# Minibinder variants against a bacterial phosphopantetheine-binding protein

Target, a bacterial phosphopantetheine-binding protein (possibly one domain of it): MNFFFFLYEAPKGEVEELLAKHWCELLGIEQVSRNDSFFMLGGNSLLAVRLVSRLRSAGYTLGLQDIFASPCLVDMAKACHKAQEILEIPANVITAETVKITPEMLPLASMT

Starting binder: SRAEKRRLLSALNRALSRRFAYYMRTGASSRRISRATRLGAEILDAIDDGDDPEDVERMIAAL

Modelled complex:
């Protein structure tokens, strides 16, 4: 309990704050430091599944593997993305990037 | 009952922990991990909704 009072650092930015909100709800705590670990605060596989589900309902994607690989709030937030952020790139920009990549890959496809 | 829900949640947590530990150890695909995550969420909802424990146990066993 007392350990948390020495290293508190508030979540910074929209994604960290959203993630902290859900952690607090799931773990039954009032606040989290950006340096706290989900599992050190009492998280488990069941709560991790629930976290992924709640974030998806809020329009964010986070893989379960990312929770285990990046259990600290600040690091987990880096793996958490808005679904719309994947689609924010204009179609014309995406098409230009696709054309640059696609021509180099097409010759290999004719071999299979 | 509350005691029954607690038992089912504990069983689900054990099953999820075993499955995900296996997946992390063996480098399972994102698709396989995501499927297990969705199934786990469905079982959680079934427990919260008070579904028949025998049905929930079958769902857990199928993970």
């Amino acid at each position: 309990m007392n350990f948390f009072f020495f290293l508190y650092e508030a979540p910074k930015g929209e994604v960290e704050e959203l993630l902290a909100k859900h952690w607090c709800e799931l773990l039954g705590i009032e606040q989290v430091s950006r340096n706290d670990s989900f599992f050190m605060l009492g998280g488990n596989s069941l709560l991790a599944v629930r976290l992924v589900s709640r974030l998806r309902s809020a329009g964010y994607t986070l893989g379960l593997q990312d929770i285990f690989a990046s259990p600290c709030l600040v690091d987990m937030a880096k793996a958490c993305h808005k679904a719309q952020e994947i689609l924010e790139i204009p179609a014309n920009v995406i098409t230009a990037e696709t054309v640059k990549i696609t021509p180099e890959m097409l010759p290999l496809a004719s071999m299979t | 009952s509350r005691a029954e829900k607690r038992r089912l949640l504990s069983a689900l947590n054990r099953a999820l922990s075993r499955r995900f530990a296996y997946y992390m150890r063996t480098g399972a695909s994102s698709r396989r991990i995501s499927r297990a995550t969705r199934l786990g969420a469905e079982i959680l909802d079934a427990i919260d909704d008070g579904d028949d424990p025998e049905d929930v146990e079958r769902m857990i066993a199928a993970l």

All structures here are predicted, and the binding outcomes are computed from them rather than measured.

1. For L44M, the predicted outcome is essentially no change in affinity. On the binder's second helix, Met44 lies against target Leu46, Val49 and Arg50 just as leucine does, one hydrophobic side chain standing in for another. The starting binder remains the working design.

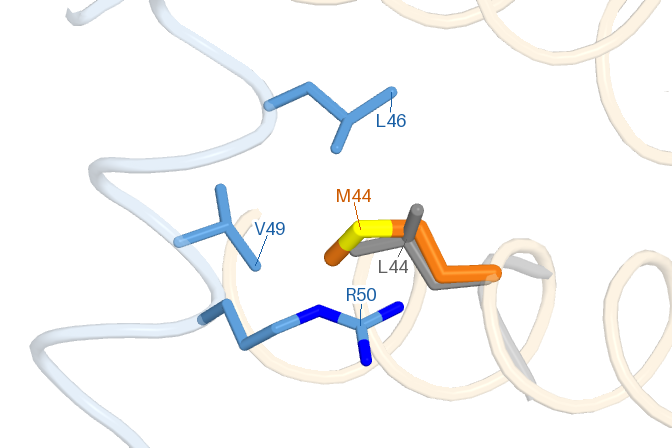
L44M, with the old side chain in gray, the new one in orange, and target Leu46, Val49 and Arg50 in blue. Here and below, any dashes link polar atoms that lie close in one sampled model; the text goes by what most predictions agree on, which may be fewer bonds.

2. Per the predictions, S34D appears to boost binding. Neither serine nor aspartate at this second-helix position makes a consistent target contact, so direct contacts do not explain the gain. Added negative charge may suit the target's arginine-bearing surface. S34D joins the working design.

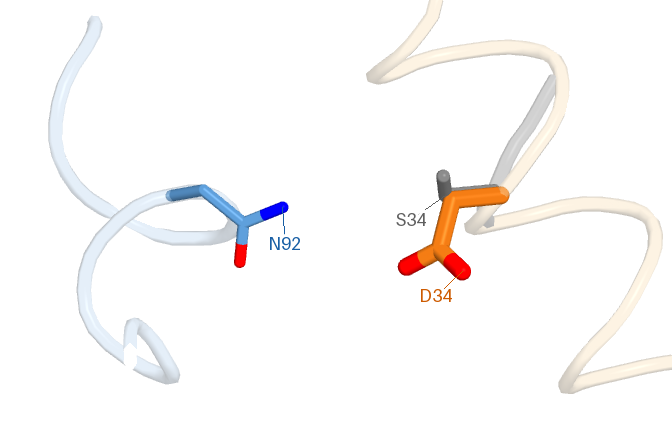
S34D, shown with target Asn92.

3. With I33N, the binder is expected to bind far less strongly. Ile33, on the second helix, rests against target Leu64 and Gln65, whereas the variant cannot be placed reliably. Polar asparagine is probably a poor partner for that leucine. Ile33 stays.

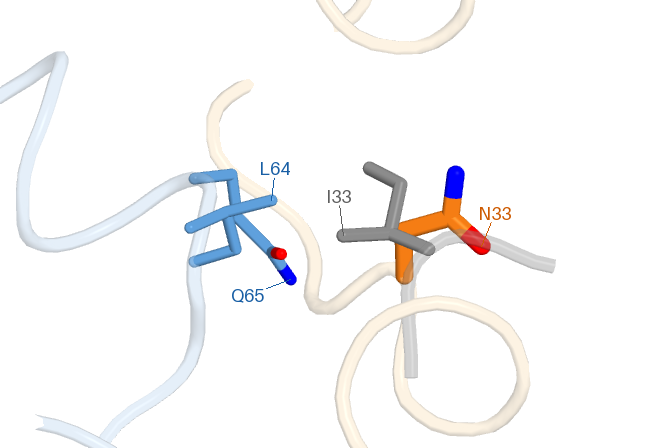
I33N, shown with target Leu64 and Gln65.

4. Introducing L9N gives tighter predicted binding. On the first helix, Asn9 keeps leucine's contact with target Leu46, while elsewhere binder Asp34 gains a salt bridge to target Arg56. The benefit may therefore be indirect, through how the binder settles. L9N is carried forward.

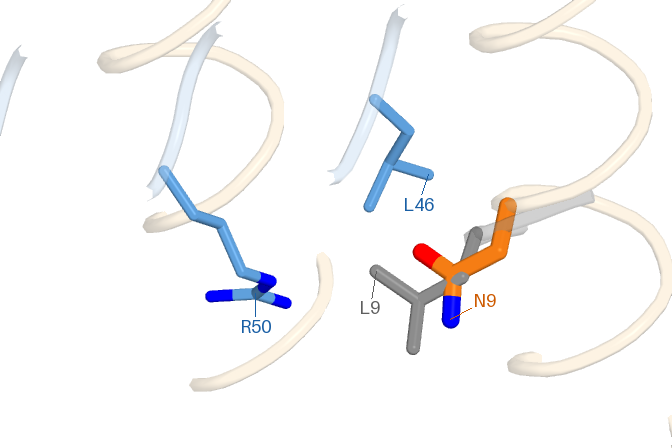
L9N, shown with target Leu46 and Arg50.

5. For L44M, now alongside Asn9 and Asp34, the predicted outcome is a large loss of affinity. Both side chains again meet target Leu46, Val49 and Arg50, leaving the drop unexplained. A replacement that is neutral in one background need not be in another. Leu44 stays.

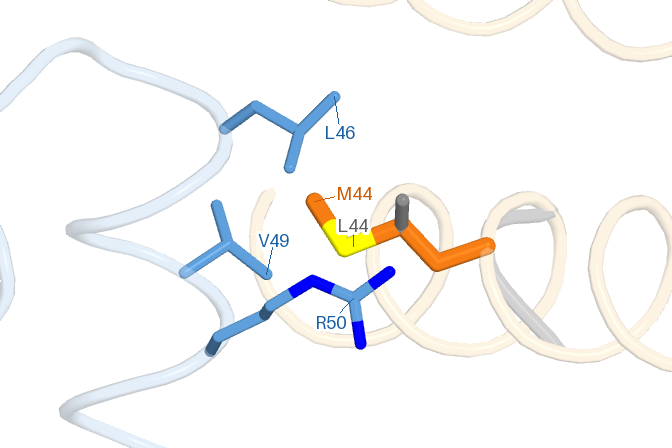
L44M, shown with target Leu46, Val49 and Arg50.

6. In the models, L16F appears to compromise binding. Leu16, on the first helix, touches target Ser45 and Val49, while phenylalanine reaches Val49 and Leu64. Binder Asn9 loses target Leu46, and binder Asn13 loses both target Asn44 and its hydrogen bond to the Ser45 backbone. The ring may push this stretch of helix away, and Leu16 is retained.

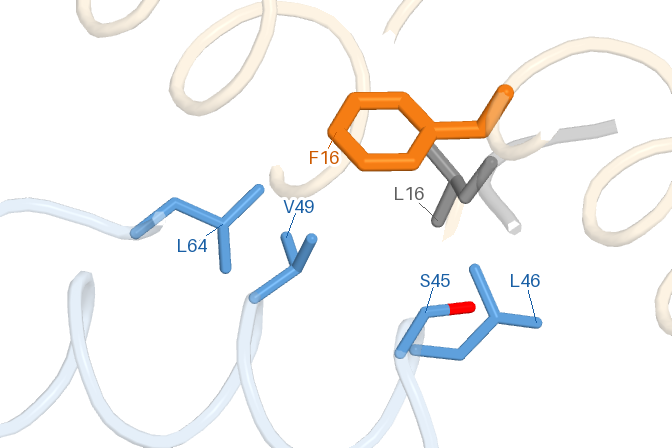
L16F, shown with target Ser45, Leu46, Val49 and Leu64.

7. A binder carrying N9I is predicted to bind much less strongly. Asn9 contacts target Leu46, but the variant has no dependable bound arrangement. Since leucine also fares worse than asparagine, hydrophobicity seems not to be what this position needs. Asn9 stays.

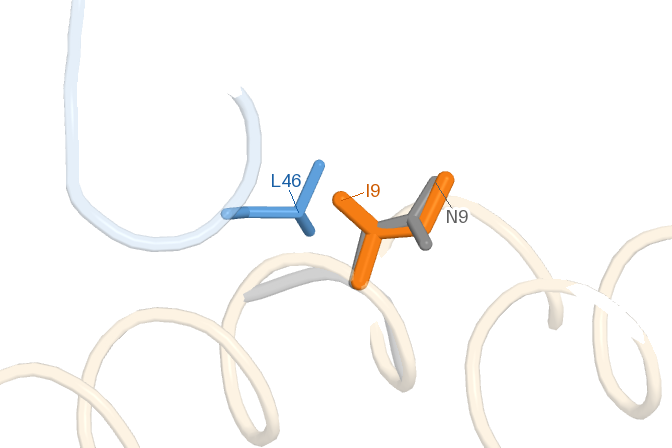
N9I, shown with target Leu46.

8. If we introduce F20Y, we see far looser modelled binding. Phe20, on the first helix, sits among target Val49, Leu64 and Phe68, and with tyrosine the binder's placement becomes uncertain. The added hydroxyl is probably costly to bury in this hydrophobic patch. Phe20 is kept.

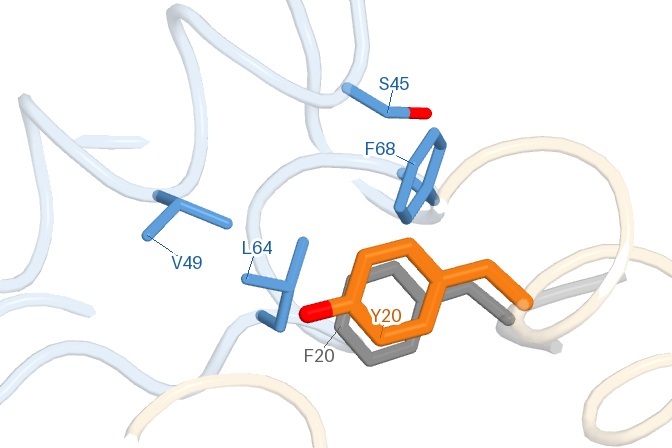
F20Y, shown with target Ser45, Val49, Leu64 and Phe68.

9. For S17N, the prediction is a large loss of affinity. Both residues hydrogen-bond from the first helix to target Ser45, but the variant lacks the bridge from binder Asp34 to target Arg56. The longer asparagine may keep its bond only by disturbing the fit elsewhere. Ser17 stays.

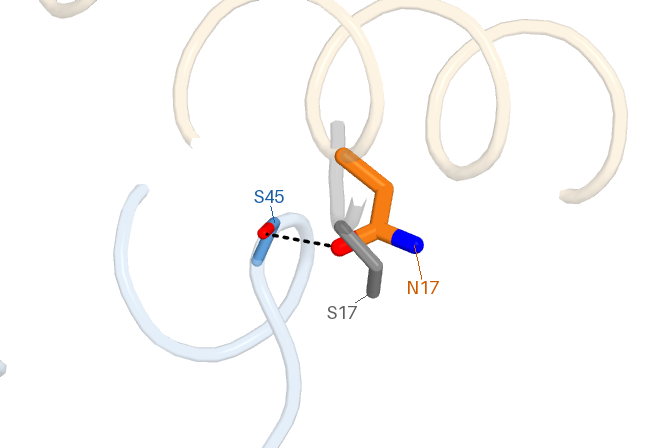
S17N, shown with target Ser45.

10. As computed, A41K appears to weaken binding. Ala41, on the second helix, only grazes target Val49 and Ser53. Lysine makes fuller contact with Ser53, and binder Met24 picks up target Phe68, but the Asp34 salt bridge is lost. A long, positive side chain may be unwelcome near target Arg56. Ala41 remains.

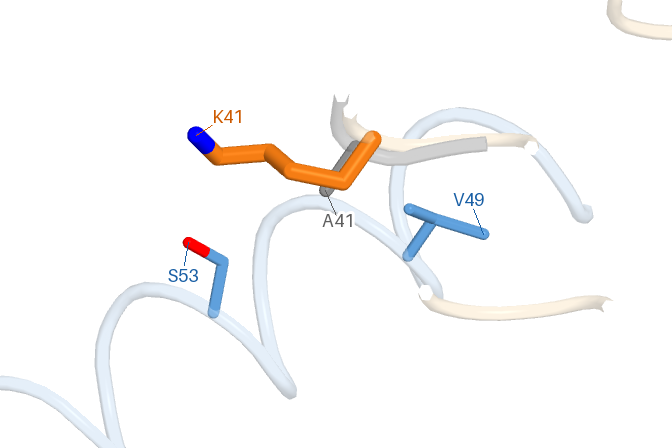
A41K, shown with target Val49 and Ser53.

11. With R38Q, the binder is expected to bind about as strongly. Arg38, on the second helix, lies near the similarly charged target Arg56, while glutamine finds no regular partner. Any relief from repulsion may be offset by two lost links, binder Ser30's hydrogen bond to target Gln65 and the Asp34 salt bridge. The working design keeps Arg38.

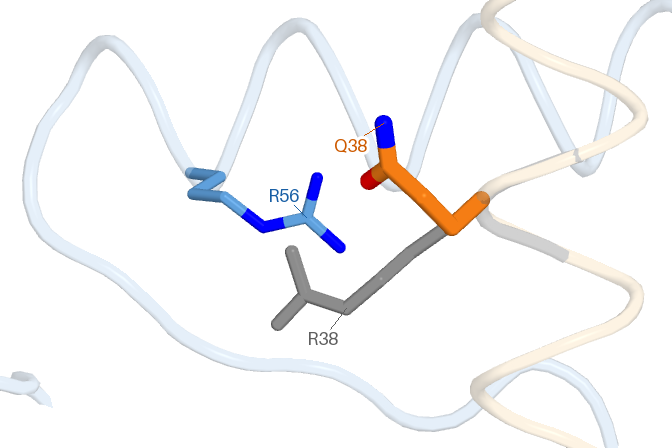
R38Q, shown with target Arg56.

12. Introducing L16E gives much looser predicted binding. Leu16 lies against target Ser45 and Val49, and no trustworthy complex emerges with glutamate. Burying a charge against the valine is the likely cost. Leu16 stays.

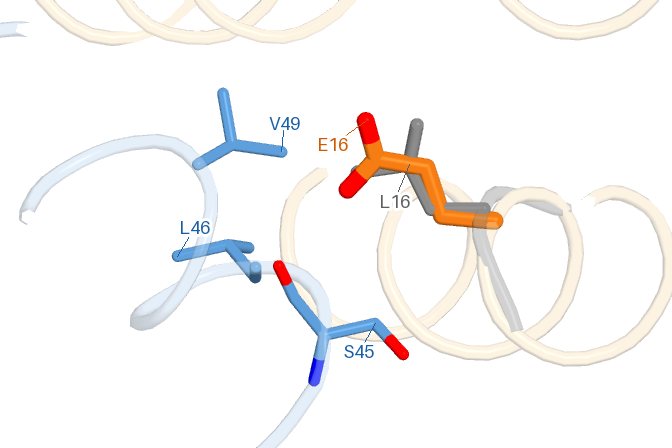
L16E, shown with target Ser45, Leu46 and Val49.

13. For T37I, the computed outcome is a large loss of affinity. Thr37, on the second helix, nestles against target Val49 and Val52, whereas the variant cannot be positioned with confidence. Isoleucine suits valines chemically, so its extra bulk may be the problem. Thr37 is retained.

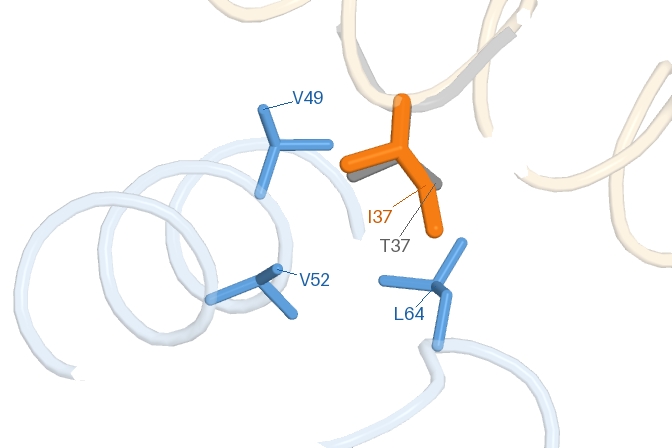
T37I, shown with target Val49, Val52 and Leu64.

14. Per the predictions, L44A appears to boost binding. Leu44 contacts target Leu46, Val49 and Arg50, while alanine merely brushes Leu46 and Arg50. Binder Leu16 now gains contact with target Leu46, suggesting that the smaller side chain lets the first helix seat better. L44A joins the working design.

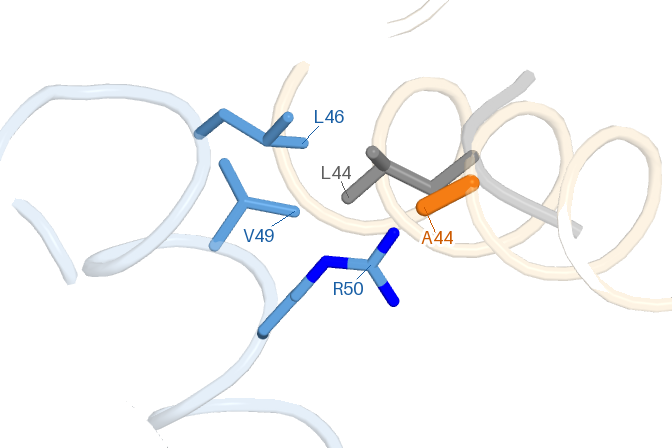
L44A, shown with target Leu46, Val49 and Arg50.

15. With L16F in the Ala44 background, the binder is predicted to bind far less strongly. Residue 16 keeps target Val49 but trades Leu46 for Leu64, and binder Phe20 exchanges target Val49 for Gln65. Binder Asn13 again loses target Asn44 and the Ser45 backbone bond, so the room freed at position 44 does not seem to accommodate the ring. Leu16 stays.

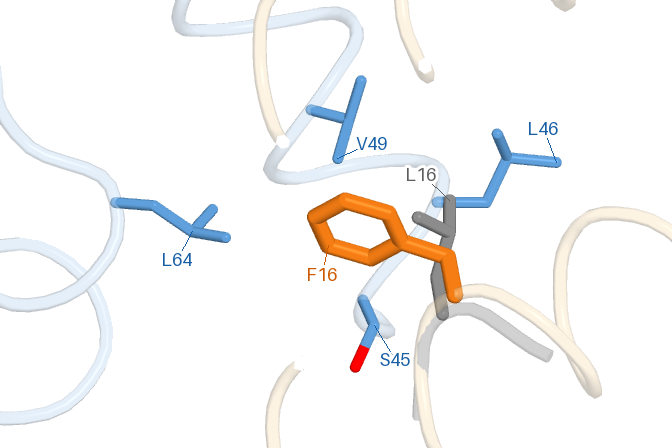
L16F, shown with target Ser45, Leu46, Val49 and Leu64.

16. If we introduce A41R, we see looser modelled binding. Like lysine, arginine leans on target Ser53, which alanine hardly reaches. Binder Arg38 is no longer close to target Arg56, but the Asp34 salt bridge goes too. Length, positive charge or both may be responsible. Ala41 is kept.

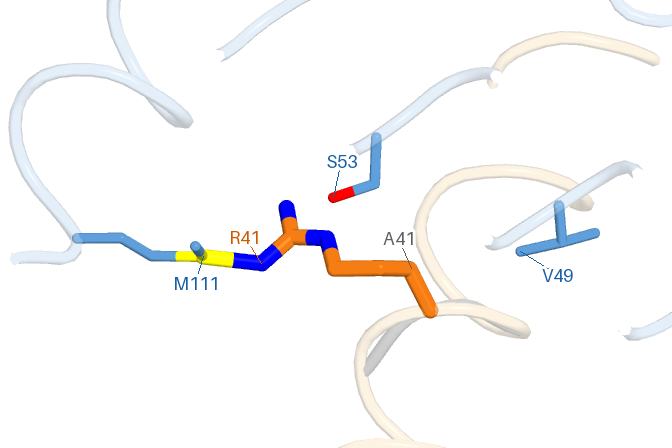
A41R, shown with target Val49, Ser53 and Met111.

17. For I33K, the predicted outcome is a large loss of affinity. Lysine gives up isoleucine's contact with target Leu64 and only skims Gln65, and the binder shifts on the target. Together with I33N, this points to a need for a hydrophobic side chain. Ile33 stays.

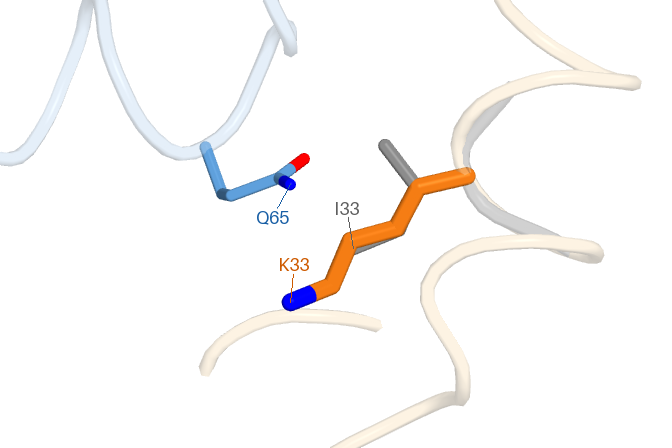
I33K, shown with target Gln65.

18. In the models, F20W appears to compromise binding. Tryptophan keeps target Leu64 and Phe68 but swaps Val49 for Gln65, which binder Met24 no longer touches. The larger ring probably fits the hydrophobic patch less closely. Phe20 remains.

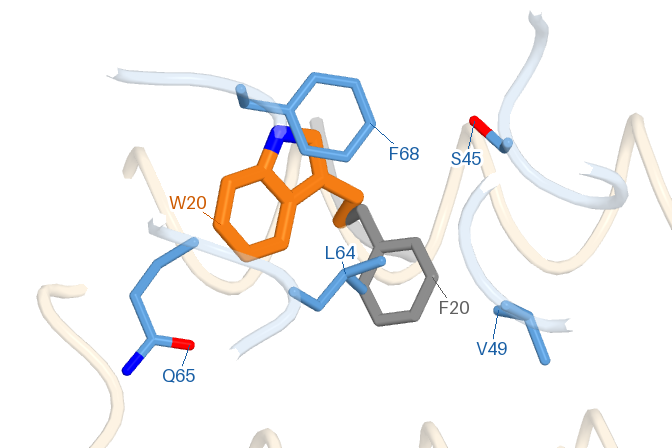
F20W, shown with target Ser45, Val49, Leu64, Gln65 and Phe68.

19. A binder carrying T37M is expected to bind less strongly. Methionine retains target Val49 and Val52 and adds Leu64, while binder Phe20 gains target Ser45. As with isoleucine, crowding may outweigh the added hydrophobic surface. Thr37 stays.

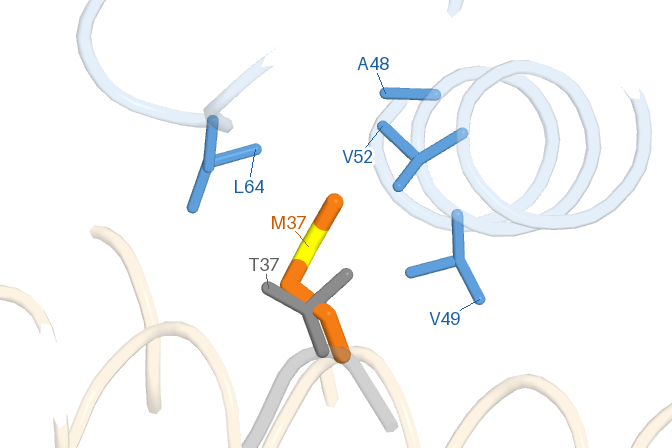
T37M, shown with target Ala48, Val49, Val52 and Leu64.

The best design is L9N+S34D+L44A, with a confidently modelled interface and far better predicted binding than the starting binder. Its sequence is: SRAEKRRLNSALNRALSRRFAYYMRTGASSRRIDRATRLGAEIADAIDDGDDPEDVERMIAAL

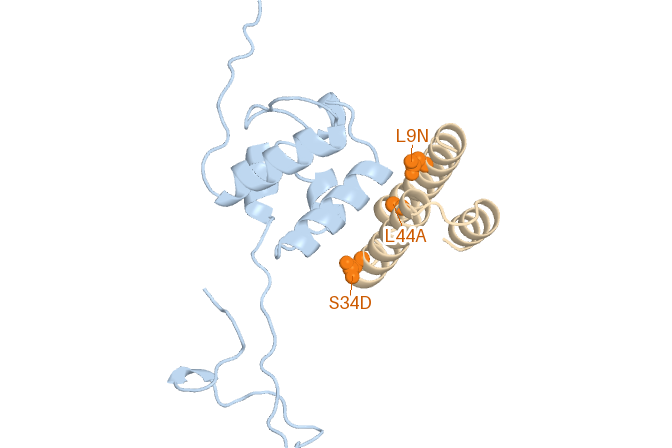
The whole final complex, with the target in pale blue, the binder in pale orange and the side chains of L9N+S34D+L44A as orange spheres.

The predictions favor a binder that covers the target's hydrophobic surface with closely sized side chains: leucine at 16 against target Leu46 and Val49, phenylalanine at 20 against Val49, Leu64 and Phe68, isoleucine at 33 against Leu64 and Gln65, and a compact threonine at 37 against Val49 and Val52. Binder Leu12 and Met24 add contacts but are not varied.

Around this core, they favor asparagine at 9, serine at 17 bonding to target Ser45, aspartate at 34 within reach of target Arg56, and alanine at 41 and 44. The modelled interface also includes polar links from three unvaried binder residues: Asn13 to the backbone of target Ser45 and Leu46, Ser30 to target Gln65, and Asp48 to target Arg50. The predictions disfavor polar or charged replacements at 16, 20 and 33, extra bulk at 16, 17, 20 and 37, isoleucine at 9, and long positive side chains at 41.